The target is a putative pterin-4-alpha-carbinolamine dehydratase, perhaps one domain of it: MSELASKKCVPCQVGVLPLKGSALKELQKHLRGWDVIEEHHLYKTFKFPDFKTALTFTNKVGEIAEEQGHHPQICLTWGKVEIKVYTHKIQGLTESDFILAAKIDAIG
The binder is an 83-residue miniprotein, which begins as: MSRAEEMIEAIAEVFGEENARKFREIYESAKDGEVAGFAFEYKGFAIIVFMGKDRDEAYIMIGDPDDPEEFEEEAVEFFRENS

This is the structural model for those sequences.
């Protein structure tokens, strides 16, 4: 389990600025296969043999997100789950986005 | 079993029978070439299901219900890009 996966997500406070540059690169080192897109969101595709296993994985992601109070955007289709993580209120990335991504990596 | 039926059964198993029943009703009432869409909340998530009546597969978009209008716009854009 990565160090990030053991942390807790925190609510985004008013006035928080999105992470940029080297801060993003440093946090990204703790993840497995997540892309940082336009310094705005994290993105990763997960592949599965069928729709049911993809949906079961998605439900596990949902349980983590509910526990942490931080929700990703998920697109599920046959055998594939695409996950986009960012902090909506600031239209960018915070440490909590990376914490959530690390916890998602730890599911399986 | 068709992919639509398999998906409806999976929705029932994970999101509950009521949500699956509602989606089935919308899907069955859709015309050829239409997209069946159904939105609901589950365990703090906003969920939007898209299925084309003529398609062999569908998309489930899941997001934060605190910004439902923004999520709906993002879901529609994502669907268009992946259709």

The site on the target combines a helix, a neighboring strand and the loops around them. The helix offers Phe51, Leu55, Asn59, Gly62 and Ala65, with charged Lys52 and Glu66 among them. The strand, Gln73 to Thr77, exposes an edge with which another strand can pair. Asp50, His71, Trp78, Tyr86 and His88 lie in loops. The binder sets its helix 1 against Trp78 and the target helix, pairs its strand 3 with the target strand, and brings its helix 3 toward Tyr86, His88 and Gln91. Structures and outcomes alike are computed here; none has been measured. Each trial starts from the working design, the best found so far.

The first trial combines Phe45Tyr and Asp64Asn. Phe45, on the binder's strand 2, lies against the target's Gly62, Ala65 and His71; Asp64, in a loop, also touches His71. The predicted grip of the Phe45Tyr, Asp64Asn variant on the target neither tightens nor loosens, and the working design stays as it was. Tyr45 keeps His71 and gains a hydrogen bond to Glu66 but gives up Gly62 and Ala65, while Asn64 still meets His71. The polar gain probably offsets the lost nonpolar contact.

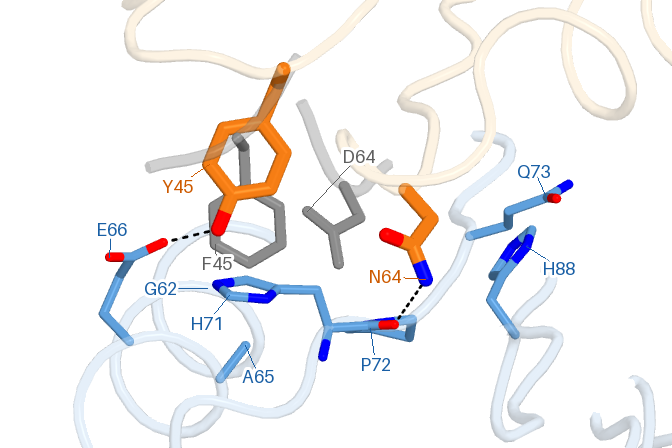
Phe45Tyr and Asp64Asn beside the target's Glu66 and His71, with the old side chains in gray, the new ones in orange and the target's residues in blue. Only one of the repeated predictions is pictured each time, with dashes for its possible hydrogen bonds; the discussion ignores those that don't recur across predictions.

The second trial makes Glu6Val and Phe45Gln. Glu6, on helix 1, rests against the target's Trp78, and Phe45 holds the place just described. Glu6Val, Phe45Gln vs. the working design, predicted binding: a tie. The working design is kept. Val6 still meets Trp78, but Gln45 has only loose contact with Glu66 and His71, and Asp64 loses His71. The contacts alone would suggest a loss, so they do not explain the tie.

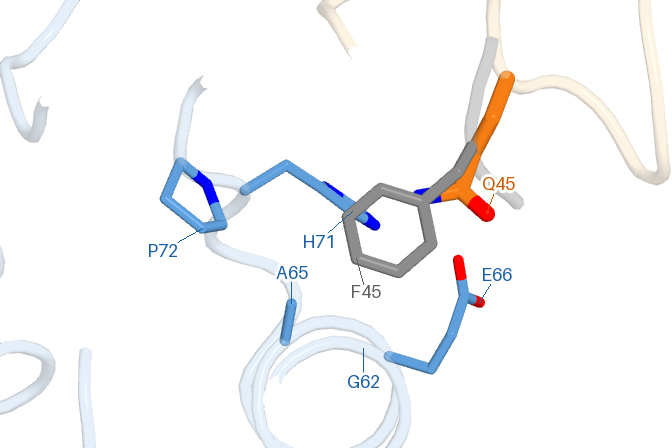
Phe45Gln near the target's Gly62, Ala65, Glu66 and His71.

The third trial pairs Arg3Trp with Ala58Asp. Arg3, on helix 1, lies against the target's Trp78, and Ala58, on strand 3, makes a hydrogen bond to Thr77 through its backbone. For Arg3Trp, Ala58Asp, predicted binding to the target is far lower, and the working design stands. The model no longer places either new residue reliably, so no contacts can be read. One possible reason is that Asp58 brings a charge to a largely nonpolar part of the interface, but the trial cannot separate the two replacements.

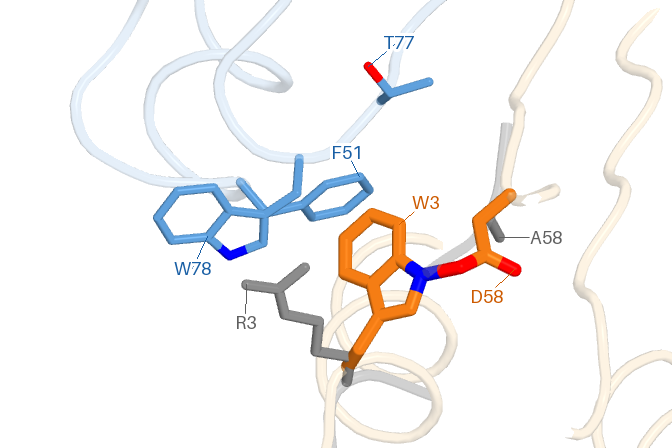
Arg3Trp and Ala58Asp, with the target's Phe51, Thr77 and Trp78.

The fourth trial makes Ile60Arg and Glu70Gln. Ile60, at the middle of strand 3, covers the target's Phe51 and Leu76 and pairs with Leu76 backbone to backbone. Glu70, on helix 3, hydrogen-bonds to His88 and Gln91. Should Ile60Arg and Glu70Gln be made, recognition of the target is predicted to deteriorate severely; the working design is unchanged. Again the model gives no dependable placement for the new residues. A likely contributor is the long, charged Arg60 facing nonpolar Phe51 and Leu76, though Glu70Gln may share the blame.

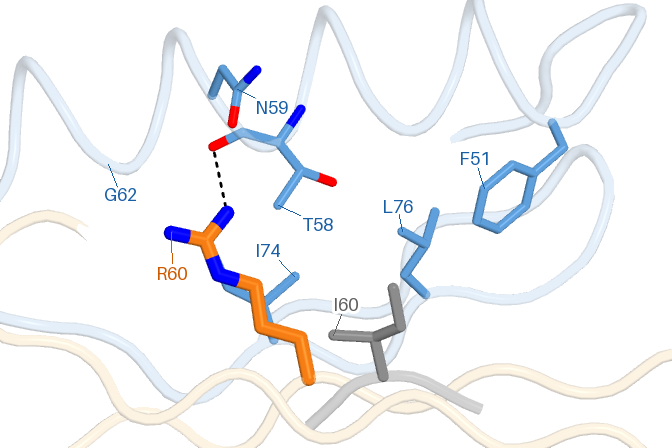
Ile60Arg against the target's Phe51, Leu76 and neighboring residues.

The fifth trial returns to position 60 with Ile60Leu, alongside Phe15Tyr. Ile60 has the contacts given above; Phe15, on helix 1, has no steady target contact. When Phe15Tyr and Ile60Leu are applied, contact with the target should persist unchanged in strength, by the prediction, and the working design remains. Leu60 keeps both its backbone pairing and its contact with Leu76 but loses Phe51. Tyr15 now reaches Leu55, and Ile62 reaches Thr58. Leucine is as nonpolar as isoleucine, which probably helps it to be tolerated here.

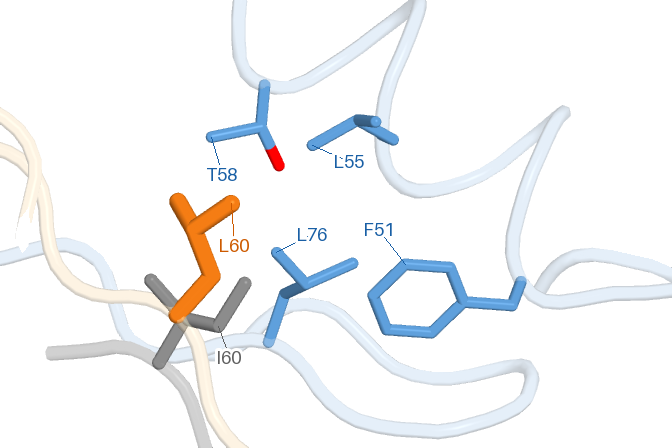
Ile60Leu with the target's Phe51, Leu55, Thr58 and Leu76.

The sixth trial makes Glu74Ser and Asn82Gln, both on helix 3. Glu74 hydrogen-bonds to the target's Tyr86, while Asn82 has no steady contact. In the model, Glu74Ser with Asn82Gln renders the binder no more or less sticky toward the target, so the working design is retained. Ser74 comes only loosely near Gln73, and Gln82 still makes no steady contact. However, Glu70 now hydrogen-bonds to Tyr86, which may make up for the bond that the shorter serine loses.

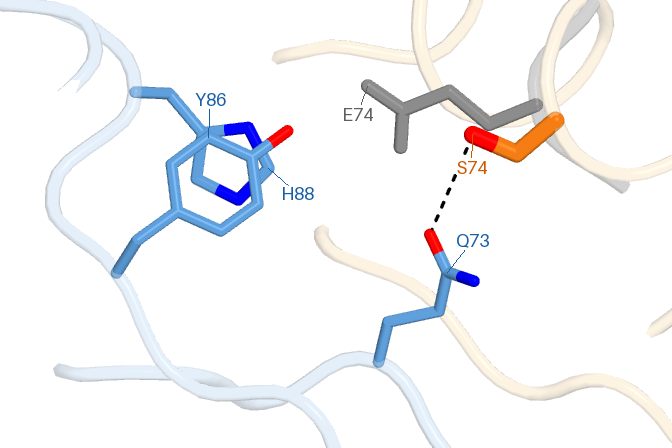
Glu74Ser near the target's Gln73, Tyr86 and His88.

The seventh trial joins Asp54Gly to Phe78Trp. Asp54 sits in a loop without steady target contact; Phe78, on helix 3, lies against the target's Cys75. The predicted grip of the Asp54Gly, Phe78Trp variant on the target tightens, and both replacements enter the working design. Trp78 of the binder still covers Cys75, and Asp64 gains a hydrogen bond to His71. Yet Glu70 loses its bonds to His88 and Gln91, and Glu74 its bond to Tyr86. The larger aromatic ring may help, but the contacts do not clearly account for the gain.

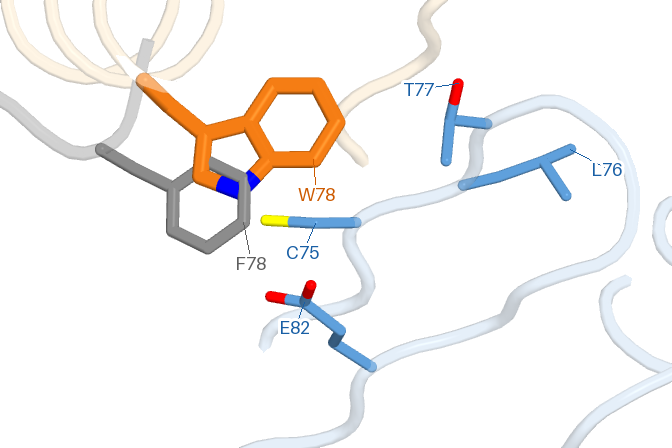
Phe78Trp beside the target's Cys75, Leu76, Thr77 and Glu82.

The eighth trial makes Glu6Arg and Phe15Tyr on helix 1. In the new working design Glu6 has no steady contact, and Phe15 lies against the target's Leu55. Glu6Arg, Phe15Tyr vs. the working design, predicted binding: advantage to the working design, which is kept. Arg6 does reach the target's Trp78, and Tyr15 holds Leu55. Ile62 and Glu70 also gain contacts, while Asp64 loses its hydrogen bond to His71. That loss may matter, but the contacts as a whole do not explain the result.

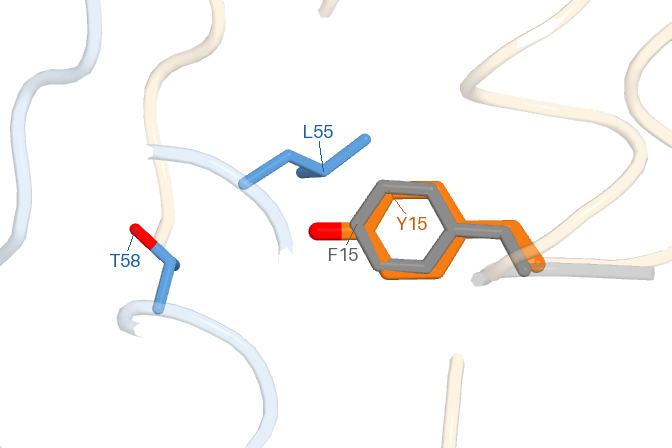
Phe15Tyr with the target's Leu55 and Thr58.

The ninth trial combines Tyr59Met and Asp67Tyr. Tyr59, on strand 3, lies against the target's Thr77; Asp67, in a loop, has no steady contact. For Tyr59Met, Asp67Tyr, predicted binding to the target is higher, and both replacements are carried forward. Met59 covers Cys75 as well as Thr77, and Tyr67 meets His88. Phe45 also gains Pro72, though Asp64 loses its hydrogen bond to His71 and Glu6 comes near like-charged Asp50. An aromatic ring against the histidine and a flexible nonpolar chain over Cys75 are plausible sources of the gain, which the two replacements share.

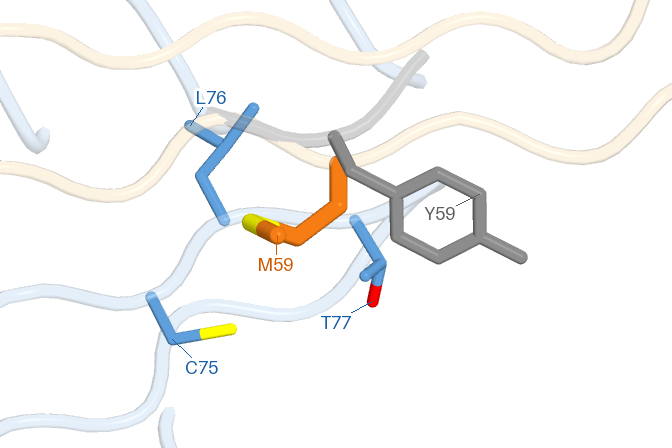
Tyr59Met over the target's Cys75, Leu76 and Thr77.

The tenth trial makes Glu70Gln and Phe71Glu on helix 3. Glu70 now hydrogen-bonds to the target's Tyr86, His88 and Gln91, and Phe71 lies against Gln73. Should Glu70Gln and Phe71Glu be made, recognition of the target is predicted to deteriorate badly, and the working design stays. Gln70 keeps only the bond to Tyr86. Glu71 bonds to Gln73 and His88, but Val14 and Phe15 lose their contacts on the target helix. New polar bonds evidently do not compensate in the model, perhaps because nonpolar contact is lost with Phe71.

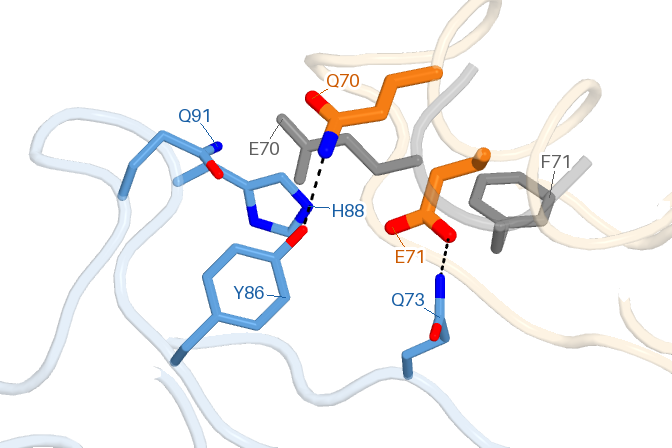
Glu70Gln and Phe71Glu facing the target's Gln73, Tyr86, His88 and Gln91.

The eleventh trial makes Met51Phe and Ile62Val. Met51, on strand 2, touches the target's Trp78; Ile62, on strand 3, lies against Ile74 and pairs with it through the backbone. When Met51Phe and Ile62Val are applied, contact with the target should weaken, according to the prediction, so neither is adopted. Val62 keeps both contacts with Ile74, whereas Phe51 of the binder has no steady contact. The loss of Trp78 is the likelier cause, although the smaller valine could contribute.

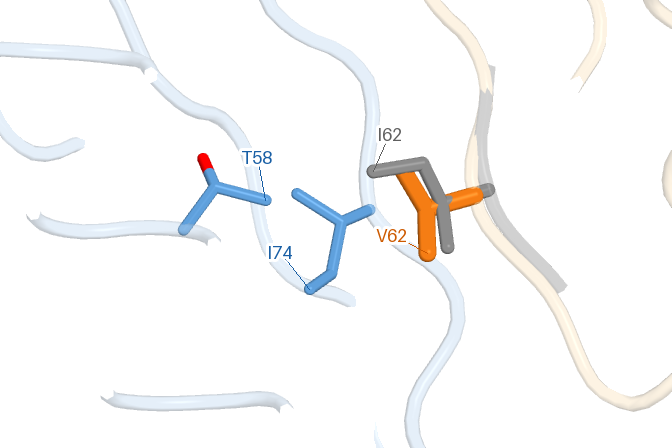
Ile62Val with the target's Thr58 and Ile74.

The twelfth trial makes Lys43His and Ala58Asn. Lys43, in a loop, is only loosely near the target's Glu66, and Ala58 now lies against Trp78. In the model, Lys43His with Ala58Asn renders the binder no more or less sticky toward the target, and the working design is unaltered. His43 stays just as loosely near Glu66. Asn58 sits close to Phe51, Leu76, Thr77 and Trp78 without firm contact. Asparagine is polar but uncharged, which may be why it is tolerated at this spot.

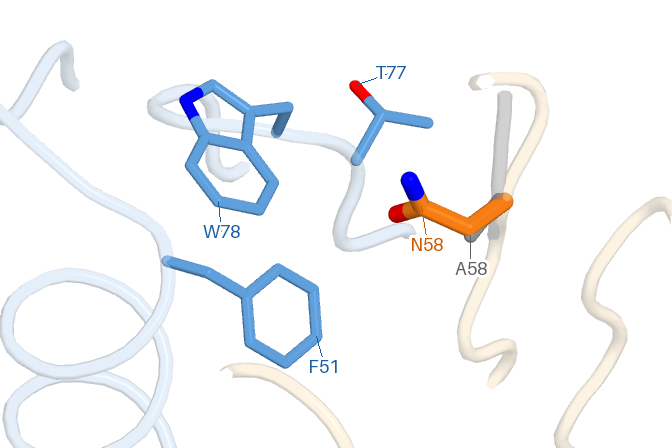
Ala58Asn among the target's Phe51, Thr77 and Trp78.

The thirteenth trial makes Arg3Leu and Glu70Leu. Arg3 lies against the target's Trp78, and Glu70 has its hydrogen bonds to Tyr86, His88 and Gln91. The predicted grip of the Arg3Leu, Glu70Leu variant on the target loosens, and the working design is kept. Leu3 still meets Trp78, but Leu70 has only loose contact with Tyr86 and His88. Phe45 also loses Pro72, and Met61 loses Gln73. Leucine's side chain cannot hydrogen-bond, so the polar partners of Glu70 probably go unsatisfied.

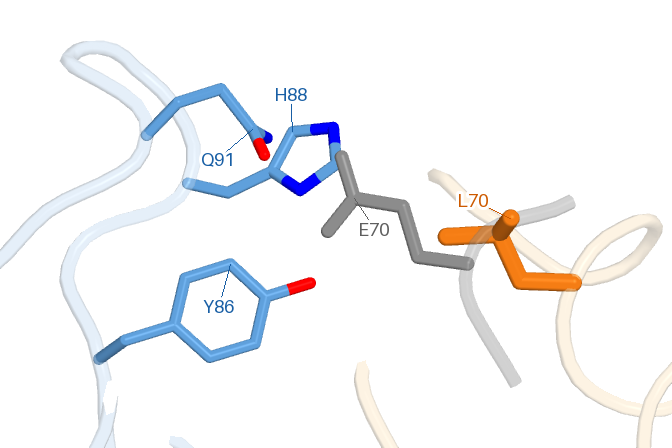
Glu70Leu near the target's Tyr86, His88 and Gln91.

The fourteenth trial makes Glu6Lys and Phe15His. Glu6 sits close to the target's Asp50, a like charge, and Phe15 covers Leu55. Glu6Lys, Phe15His vs. the working design, predicted binding: a large advantage to the working design, which stands. Lys6 reaches Trp78, but His15 has only loose contact with Leu55, and Glu70 loses its contact with His88. Removing the like charge near Asp50 might have been expected to help; the poorer fit of a polar histidine against leucine may outweigh it.

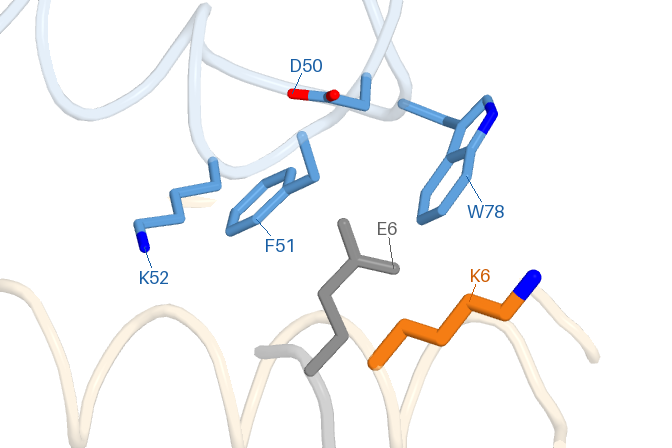
Glu6Lys near the target's Asp50, Phe51, Lys52 and Trp78.

The fifteenth trial makes Met59Leu and Glu74Met. Met59 covers the target's Cys75 and Thr77; Glu74 now hydrogen-bonds to Gln73 and forms a salt bridge with Lys84. For Met59Leu, Glu74Met, predicted binding to the target is lower, and the working design remains. Leu59 keeps Cys75 but loses Thr77. Met74 lies against Gln73 and Cys75, and Met61 loses both of those residues. An uncharged methionine cannot keep the salt bridge with Lys84, a probable part of the cost.

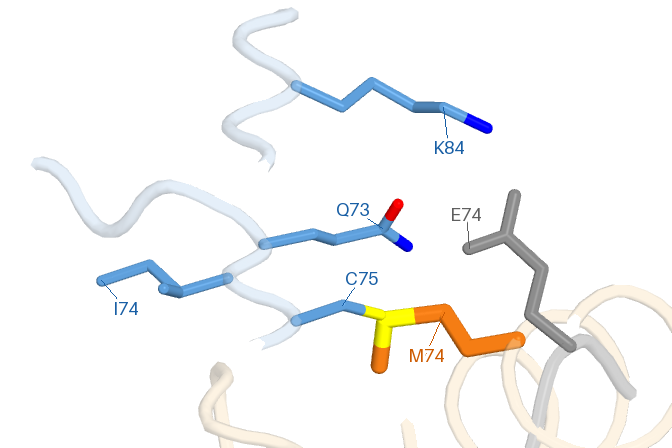
Glu74Met with the target's Gln73, Ile74, Cys75 and Lys84.

The sixteenth trial makes Ile11Met and Tyr67Phe. Ile11, on helix 1, is loosely near the target's Leu55, and Tyr67 lies against His88. Should Ile11Met and Tyr67Phe be made, recognition of the target is predicted to improve, and both enter the working design. Met11 remains loosely near Leu55, and Phe67 keeps His88. The contacts scarcely change, so they do not explain the gain; they show only that the tyrosine's hydroxyl is not needed to meet His88.

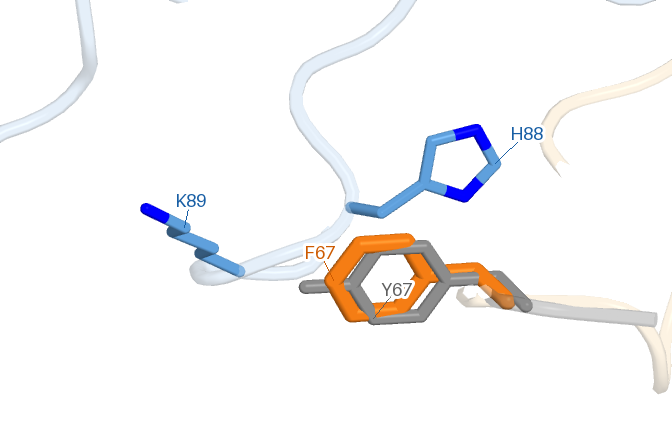
Tyr67Phe against the target's His88 and Lys89.

This last variant is the best overall, and its binding is predicted to be far stronger than that of the starting design. It carries Ile11Met, Asp54Gly, Tyr59Met, Asp67Phe and Phe78Trp: MSRAEEMIEAMAEVFGEENARKFREIYESAKDGEVAGFAFEYKGFAIIVFMGKGRDEAMIMIGDPDFPEEFEEEAVEWFRENS

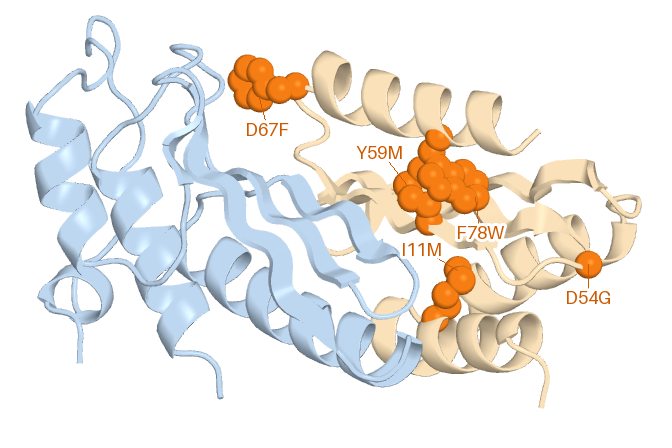
The whole final complex, with the target in pale blue, the binder in pale orange and the side chains that differ from the start as orange spheres.

What this target wants, as far as the predictions show, is a nonpolar core with polar contacts at its rim. At position 60, facing Phe51 and Leu76, they favor isoleucine or leucine and disfavor arginine. Position 59 does best with methionine over Cys75 and Thr77, and position 67 with an aromatic ring against His88. On helix 1, Phe15 suits Leu55; tyrosine may serve, but histidine looks poor. On helix 3, Phe71 is best left nonpolar, Glu70 kept for Tyr86 and its neighbors, and Glu74 kept for Lys84. Position 45 tolerates tyrosine and glutamine, and position 58 tolerates asparagine, whereas aspartate there is suspect. At position 6, valine costs nothing, but arginine and lysine both appear in weaker variants despite the nearby Asp50. Because every trial joined two replacements, these preferences remain provisional, and each deserves a test by itself.